The target was the NfeD-like C-terminal domain-containing protein from Cyanophyceae.

Target sequence: MLLISALIPPIRKSNSRTPDQTSQTSRPLAKVEKAILPGEDGQVYFEGTYWRARFYDPSCQATAAVGDKVEVVVGDRLPLLVMPL

Starting nanobody, numbered sequentially along the chain: QVQLVESGGGLVQAGGSLRLSCAASGFTLSNAGAHWYRQAPGKEREWVAAIYLGGGSTHYADSVKGRFTISRDNAKNTVYLQMNSLKPEDTAVYYCNVRKVTSGDYVLLYWGQGTQVTVSA

In silico complex, binder last:
Amino acid sequence: MLLISALIPPIRKSNSRTPDQTSQTSRPLAKVEKAILPGEDGQVYFEGTYWRARFYDPSCQATAAVGDKVEVVVGDRLPLLVMPL
Amino acid sequence: QVQLVESGGGLVQAGGSLRLSCAASGFTLSNAGAHWYRQAPGKEREWVAAIYLGGGSTHYADSVKGRFTISRDNAKNTVYLQMNSLKPEDTAVYYCNVRKVTSGDYVLLYWGQGTQVTVSA
Repeated sequence: MLLISALIPPIRKSNSRTPDQTSQTSRPLAKVEKAILPGEDGQVYFEGTYWRARFYDPSCQATAAVGDKVEVVVGDRLPLLVMPL
Repeated sequence: QVQLVESGGGLVQAGGSLRLSCAASGFTLSNAGAHWYRQAPGKEREWVAAIYLGGGSTHYADSVKGRFTISRDNAKNTVYLQMNSLKPEDTAVYYCNVRKVTSGDYVLLYWGQGTQVTVSA
């Protein structure tokens, strides 16, 4: 399976070509509890409990420190895939 | 109200260059992650590039690495996409997207109206 590490999931599934320009979309944030380092799992608090998490883009060179907020990109499996702000 | 206005699209020959601009109003881009997406006719919208908060690290889809550069000019409240070595497969409507951090536990996503890029063989 060839997954491009820089891909971000589509904002919506639709036969429409656009998200509606008059509507907003929101994405949930999680709080970092164990630091997320490049290419490594950390831990976040999300939806009432703790989850293993790593960056969605495996080439990401950022660090998310304890206490930081991160955007949850893929939240329906472990590890959660997150993105720096 | 937040508004994002893309500009700089047009018709260009393969191998040429264009610079897209995304000017923001009602919102300070230095406090947001910014992204470019594109949508070719009959295809789903795909992610192209990102510039994150803080140190401004940049990331690119494999199909554009080495050819496209995202940047931010905070004084002009504008995000740019420099597109070099353009190919016909780069033909698409290009959309600016920003992720505004809120005081709650979420980000808000805002989209521009898009600017057409057409690359002729």

All structures and binding outcomes here were computed from models of the complex, not measured.

The first mutant changed L to E at position 53 and G to S at position 54, in the nanobody's CDR2, and ranked worse than the starting design. L53 had rested against target L85 and shared a backbone hydrogen bond with it, while G54 had no stable contact. A charged glutamate was probably a poor neighbor for that leucine.

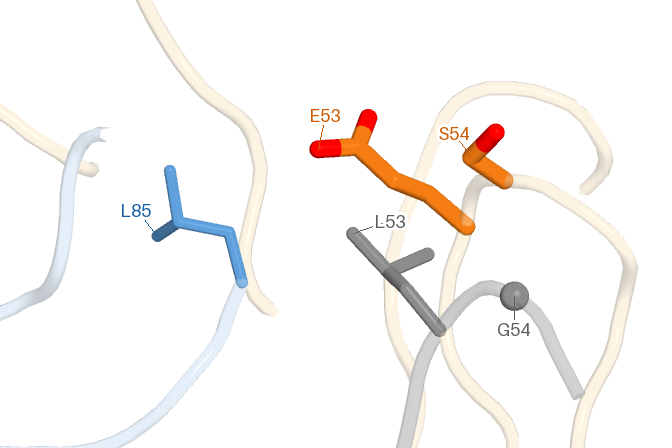
L to E at position 53 and G to S at position 54 near target L85, with old side chains gray, new ones orange and target residues blue. Dashes in these pictures mark polar contacts in a single prediction; the text counts only contacts that most of the models share.

With the starting design still the current lead, the next mutant combined H to D at position 59 in CDR2 with three CDR3 mutations: V to I at position 101, D to Y at position 105 and V to H at position 107. Predicted binding was far weaker. H59 had touched target C60, V101 target L85, and V107 target R27, L29 and E71. Tyrosine could not keep D105's salt bridge to target K69, but no single mutation could be blamed.

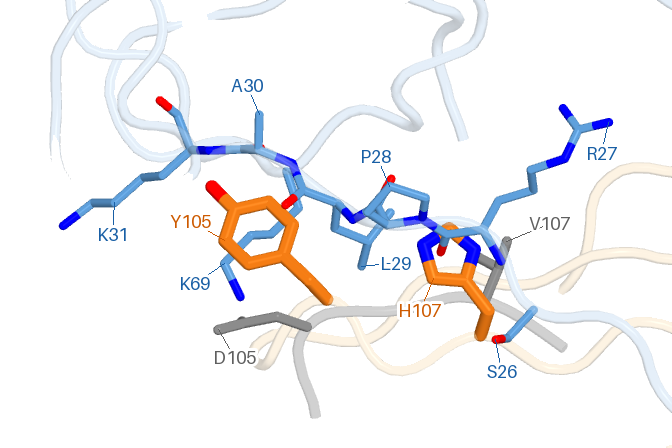
V to H at position 107 and D to Y at position 105, overlaid on the earlier pose near target R27, L29 and K69.

Changing V to T at position 107 and L to V at position 109 made computed binding go down. These CDR3 residues had lain along a target strand, with backbone hydrogen bonds to its R27 and T25, respectively. Such bonds need no particular side chain, so altered packing may have been responsible, though the mutant could not be placed reliably.

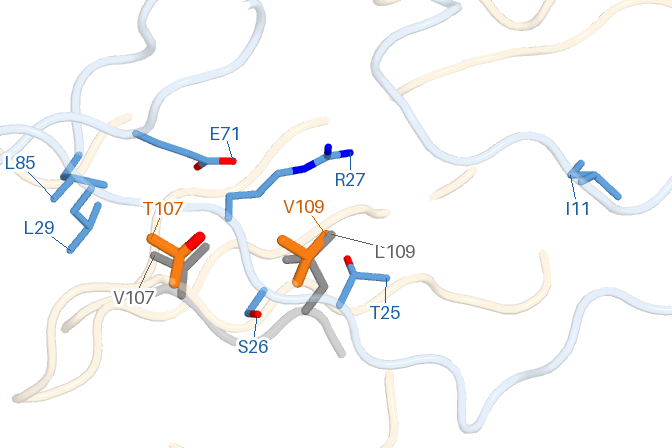
V to T at position 107 and L to V at position 109 beside target T25, S26 and R27.

In CDR2, Y to V at position 52 with L to K at position 53 was predicted to weaken binding greatly. The Y52 ring had covered target M83, P84 and L85, with L53 also against that leucine. A smaller side chain and a new charge plausibly suited this nonpolar patch poorly.

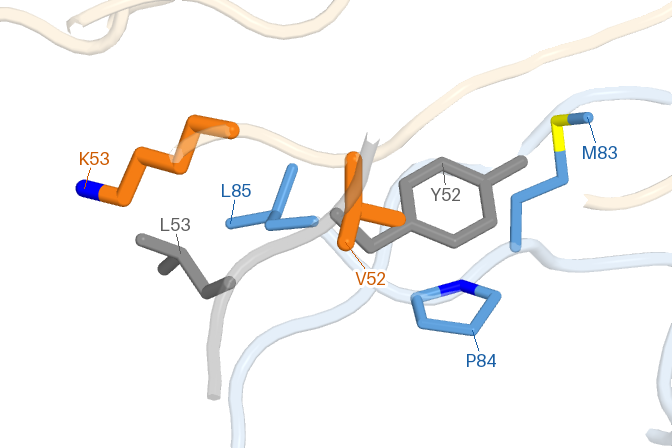
Y to V at position 52 and L to K at position 53 with target M83, P84 and L85.

Another mutant carried Y to E at position 52, R to K at position 99, G to L at position 104 and Y to I at position 106. It ranked far worse. In CDR3, R99 had formed a salt bridge with target E71 and leaned on target M83, G104 had grazed target L29, and Y106 had met target S26. Lysine kept the charge but not arginine's reach, and two aromatic rings were lost, leaving several possible causes.

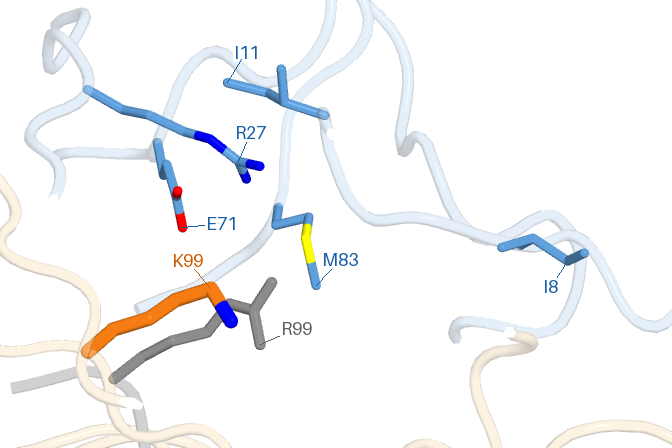
R to K at position 99 among target R27, E71 and M83.

Y to E at position 52, L to P at position 53, V to I at position 107 and L to T at position 108 together decreased predicted affinity sharply. Glutamate put a charge by the nonpolar patch, and proline, which lacks a backbone NH, may have disrupted pairing with target L85. Isoleucine added bulk near target R27, whereas the binder's L108 had only skimmed the surface.

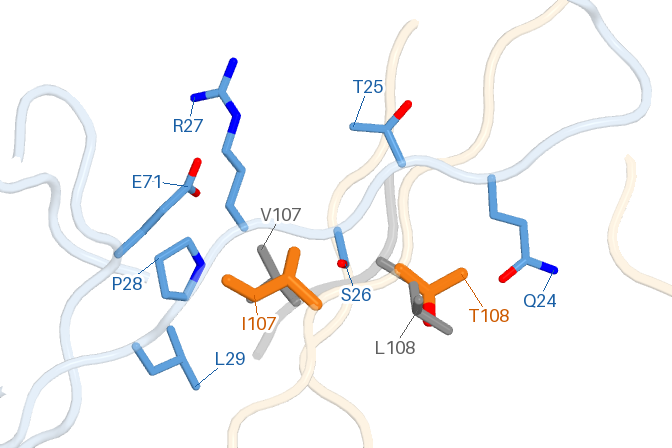
V to I at position 107 and L to T at position 108, overlaid on the earlier pose along target Q24 to L29.

With Y to F at position 52 and R to Q at position 99, computed binding went down steeply. Phenylalanine preserved the ring that had faced target M83, P84 and L85, but neutral glutamine could not form a salt bridge with target E71. Losing arginine seemed the likelier cause, although it was not tested alone.

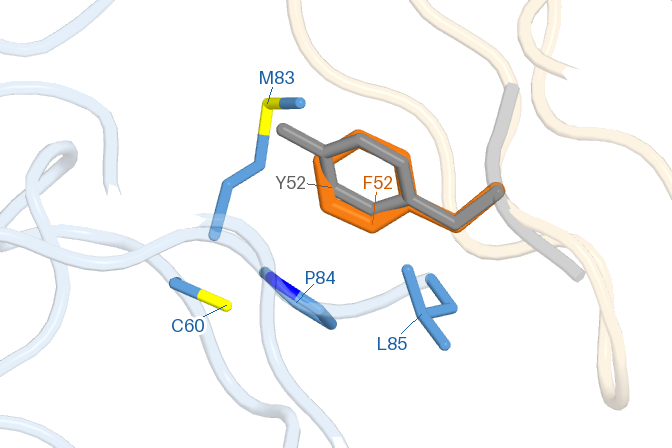
Y to F at position 52, overlaid on the earlier pose near target C60, M83, P84 and L85.

The mutant pairing V to N at position 101 with V to L at position 107 ranked worse. Asparagine made the contact point with target L85 polar, and leucine needed more room beside target R27, L29 and E71. Either could have hurt, and no dependable model of the complex settled the matter.

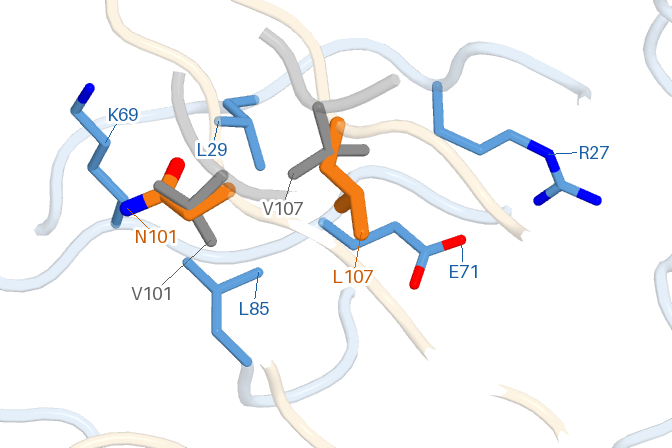
V to L at position 107 and V to N at position 101 near target R27, L29, E71 and L85.

A to D at position 32 in CDR1, together with K to R at position 100 in CDR3, gave weaker predicted binding. Neither original residue had touched the target consistently, so the contacts did not explain this result.

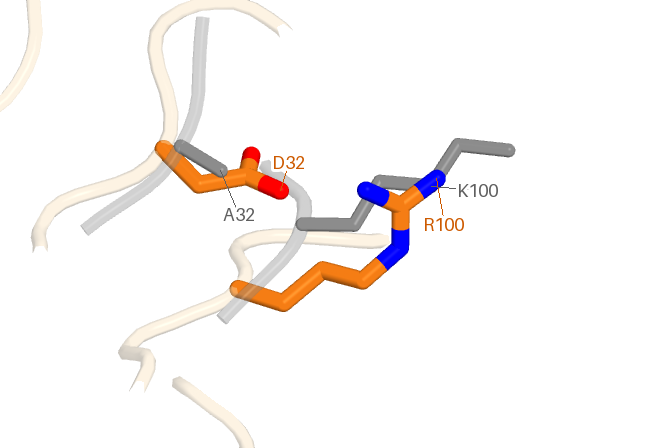
A to D at position 32 and K to R at position 100, with no target residue close enough to draw.

Next came V to A at position 107 and L to S at position 109. This mutant ranked far better and became the current lead. Both residues gave up their packing but kept their backbone hydrogen bonds to target R27 and T25. The nanobody shifted: its CDR1 residue H35 left target M83 to contact target P84 and hydrogen-bond to that backbone, framework R45 moved from target P19 to I11, and V101 lost target L85. Smaller side chains may have let CDR3 settle more comfortably along the strand.

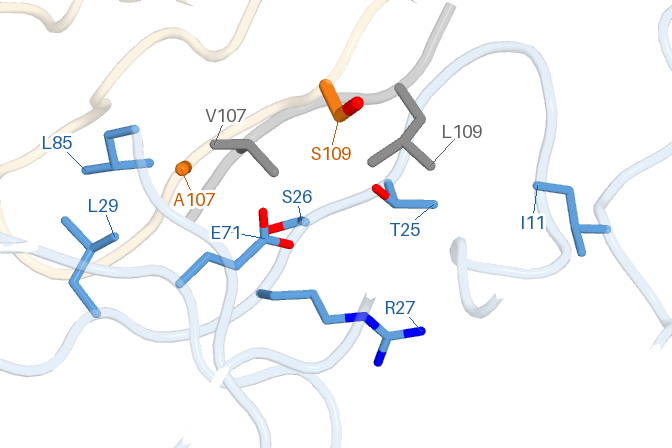
V to A at position 107 and L to S at position 109 beside target T25, S26, R27 and L29.

On that background, A to W at position 107 and S to Q at position 109 made predicted binding much weaker. Both positions had held the target strand through their backbones alone, and the larger side chains probably crowded that pairing.

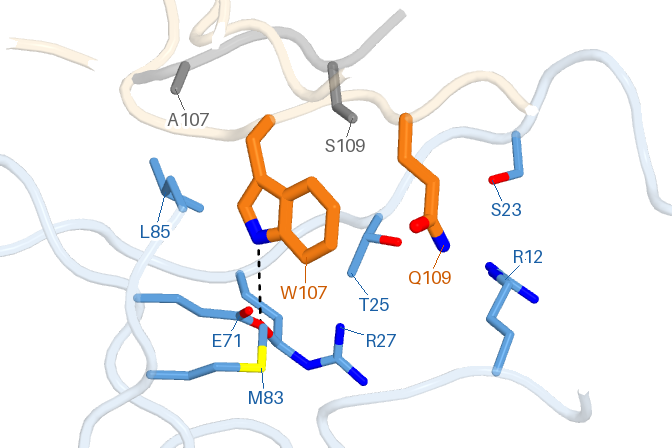
A to W at position 107 and S to Q at position 109 near target T25, R27 and E71.

R to I at position 99 with S to L at position 109 produced a large decrease in predicted affinity. In the current lead, R99 lay against target M83 and L85, which the shorter, branched isoleucine might not have reached. Leucine also restored bulk where S109 had paired with target T25.

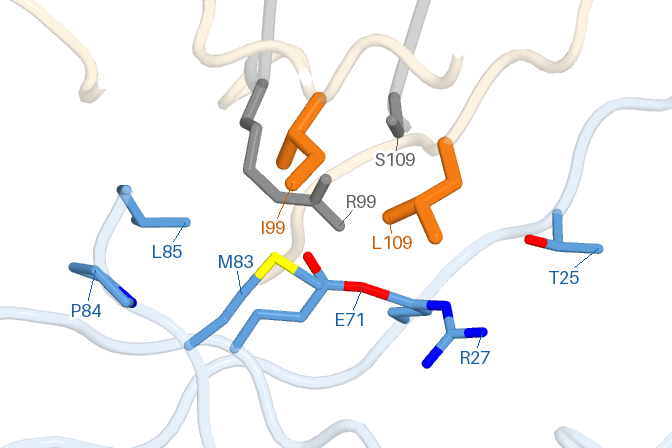
S to L at position 109 and R to I at position 99 with target T25, E71, M83 and L85.

K to R at position 100 and L to V at position 108 were predicted to strengthen binding, and both entered the current lead. R100, like the lysine, had no lasting contact. V108 kept target S26 but lost target Q24; meanwhile, A107 gained packing against target L29 and S109 lost its backbone bond to target T25. These mixed changes did not clearly account for the gain.

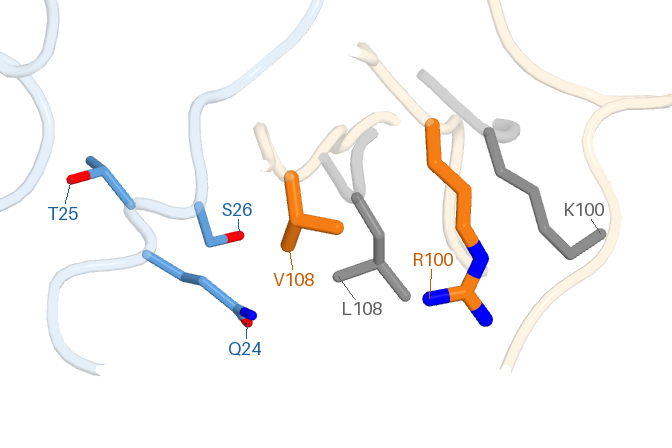
L to V at position 108 and K to R at position 100, with target Q24, T25 and S26.

A mutant with V to A at position 101 and D to G at position 105 ranked far worse. Both residues had engaged target L29, the valine through packing and the aspartate through a backbone hydrogen bond. Glycine could in principle make the same bond, but its flexibility may have loosened CDR3.

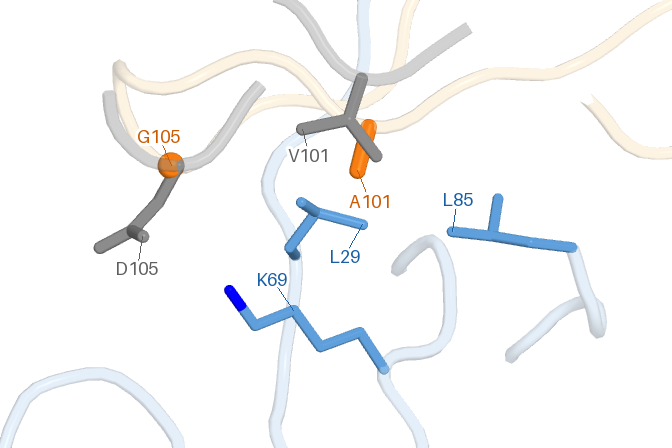
D to G at position 105 and V to A at position 101 near target L29, K69 and L85.

After Y to D at position 52 and V to A at position 108, computed binding went far down. Y52 had been nestled against target T63, P84 and L85, with a hydrogen bond to the T63 backbone. A short, charged aspartate was unlikely to fill that space, and alanine offered less surface to target S26.

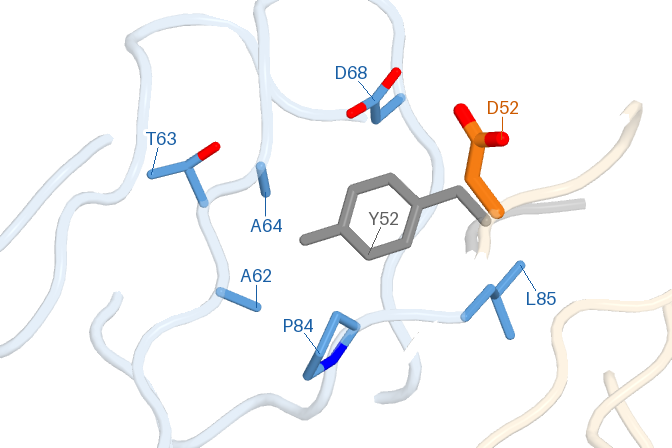
Y to D at position 52 among target T63, D68, P84 and L85.

Combining Y to V at position 52 with S to G at position 109 decreased predicted affinity. Valine retained only target L85 of the tyrosine's partners, while position 109 remained marginal to the interface. The binder's R99 traded its hydrogen bond to the target P84 backbone for a salt bridge with target E71, also approaching the positive target R27. Lost ring packing was a plausible cause.

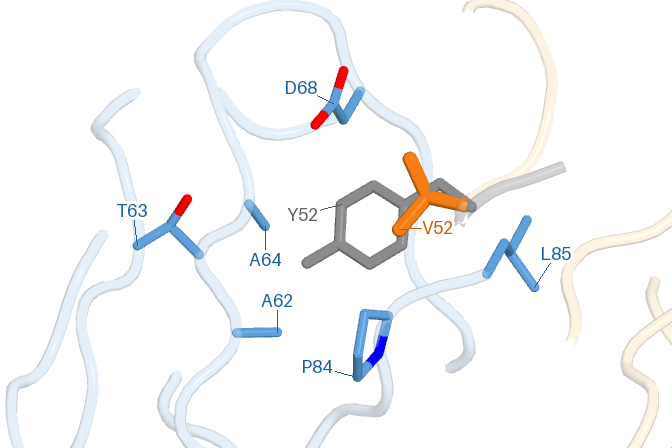
Y to V at position 52 beside target T63, P84 and L85.

G to S at position 33, Y to T at position 52, L to K at position 53 and R to N at position 99 were together predicted to weaken binding severely. All four original residues had bordered target L85, with G33 of CDR1 only brushing it. The replacements probably stripped away much of the packing around target M83 to L85.

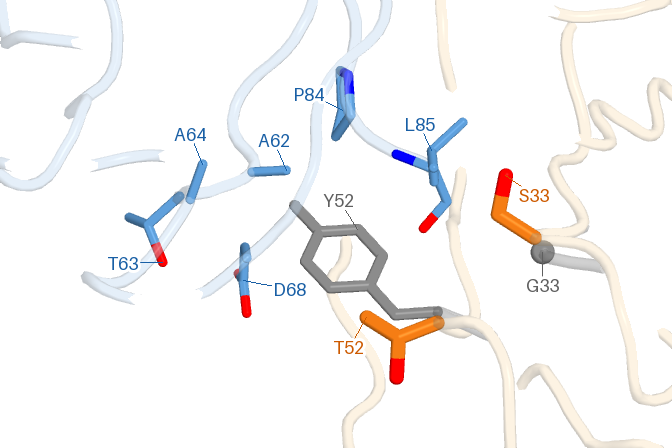
Y to T at position 52 and G to S at position 33, overlaid on the earlier pose near target T63, P84 and L85.

With V to L at position 101 and S to L at position 109, the nanobody ranked far worse than the current lead. V101 had rested against target L29, while S109 had only grazed target Q24 and T25. The two bulkier side chains may have crowded CDR3 away from the target strand, although the modelled complex was too uncertain to show this.

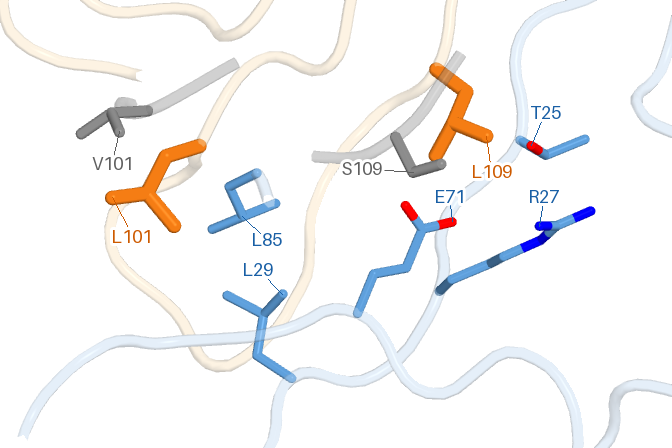
S to L at position 109 and V to L at position 101 near target T25, R27, L29 and L85.

A further mutant brought together Y to F at position 52, G to S at position 54, V to A at position 101 and Y to N at position 110. Predicted affinity increased, and all four were kept. As the nanobody shifted, F52 sat against target A62 and P84, without tyrosine's hydrogen bond to target T63. S54 reached target D68, A101 largely withdrew from target L29, and N110 added a hydrogen bond to target Q24, a natural pairing of two amides. Elsewhere, R99 gained a salt bridge with target E71, A107 met target L85, and V108 moved from target S26 to Q24. The first three mutations had each appeared in a poorer mutant, so context seemed to matter, and none of the four could be credited alone.

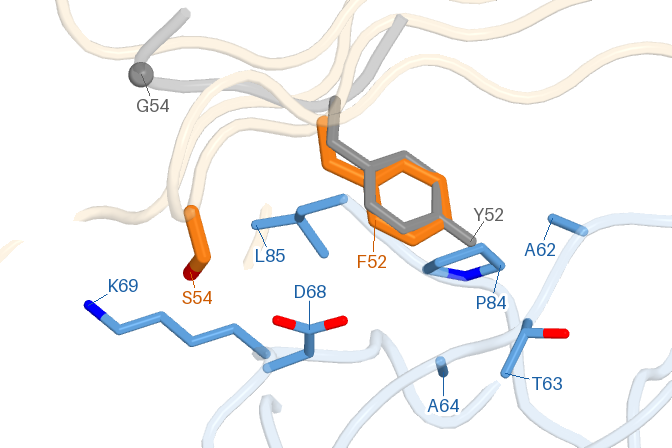
Y to F at position 52 and G to S at position 54 near target A62, T63, D68 and P84.

That mutant was the best design overall, and ranked far better than the start, with a confidently predicted interface.

Final nanobody: QVQLVESGGGLVQAGGSLRLSCAASGFTLSNAGAHWYRQAPGKEREWVAAIFLSGGSTHYADSVKGRFTISRDNAKNTVYLQMNSLKPEDTAVYYCNVRRATSGDYAVSNWGQGTQVTVSA

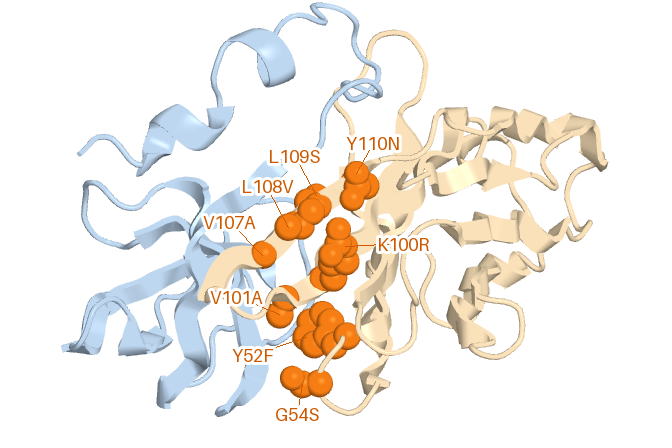
The whole final complex, with the target pale blue, the nanobody pale orange and the side chains that differ from the start as orange spheres.

The predictions favored a binder that covered the target's nonpolar M83 to L85 patch and paired with its T25 to L29 strand. At the patch, they favored an aromatic ring at binder position 52, leucine at 53 and arginine at 99, whose long side chain could both pack there and form a salt bridge with target E71. The binder's H35 added a hydrogen bond to the target P84 backbone. Along the strand, binder positions 105, 107 and 109 supplied backbone hydrogen bonds, and the largest predicted gain came with small side chains, alanine at 107 and serine at 109. Beside them, valine at 108 and asparagine at 110 met target Q24.

The models disfavored mutants that lost the ring at binder position 52, placed a charge or proline at 53, replaced R99 or D105, or added bulk at 107 or 109. Because every mutant carried several mutations, these predicted preferences were inferred from combinations rather than shown for any one position.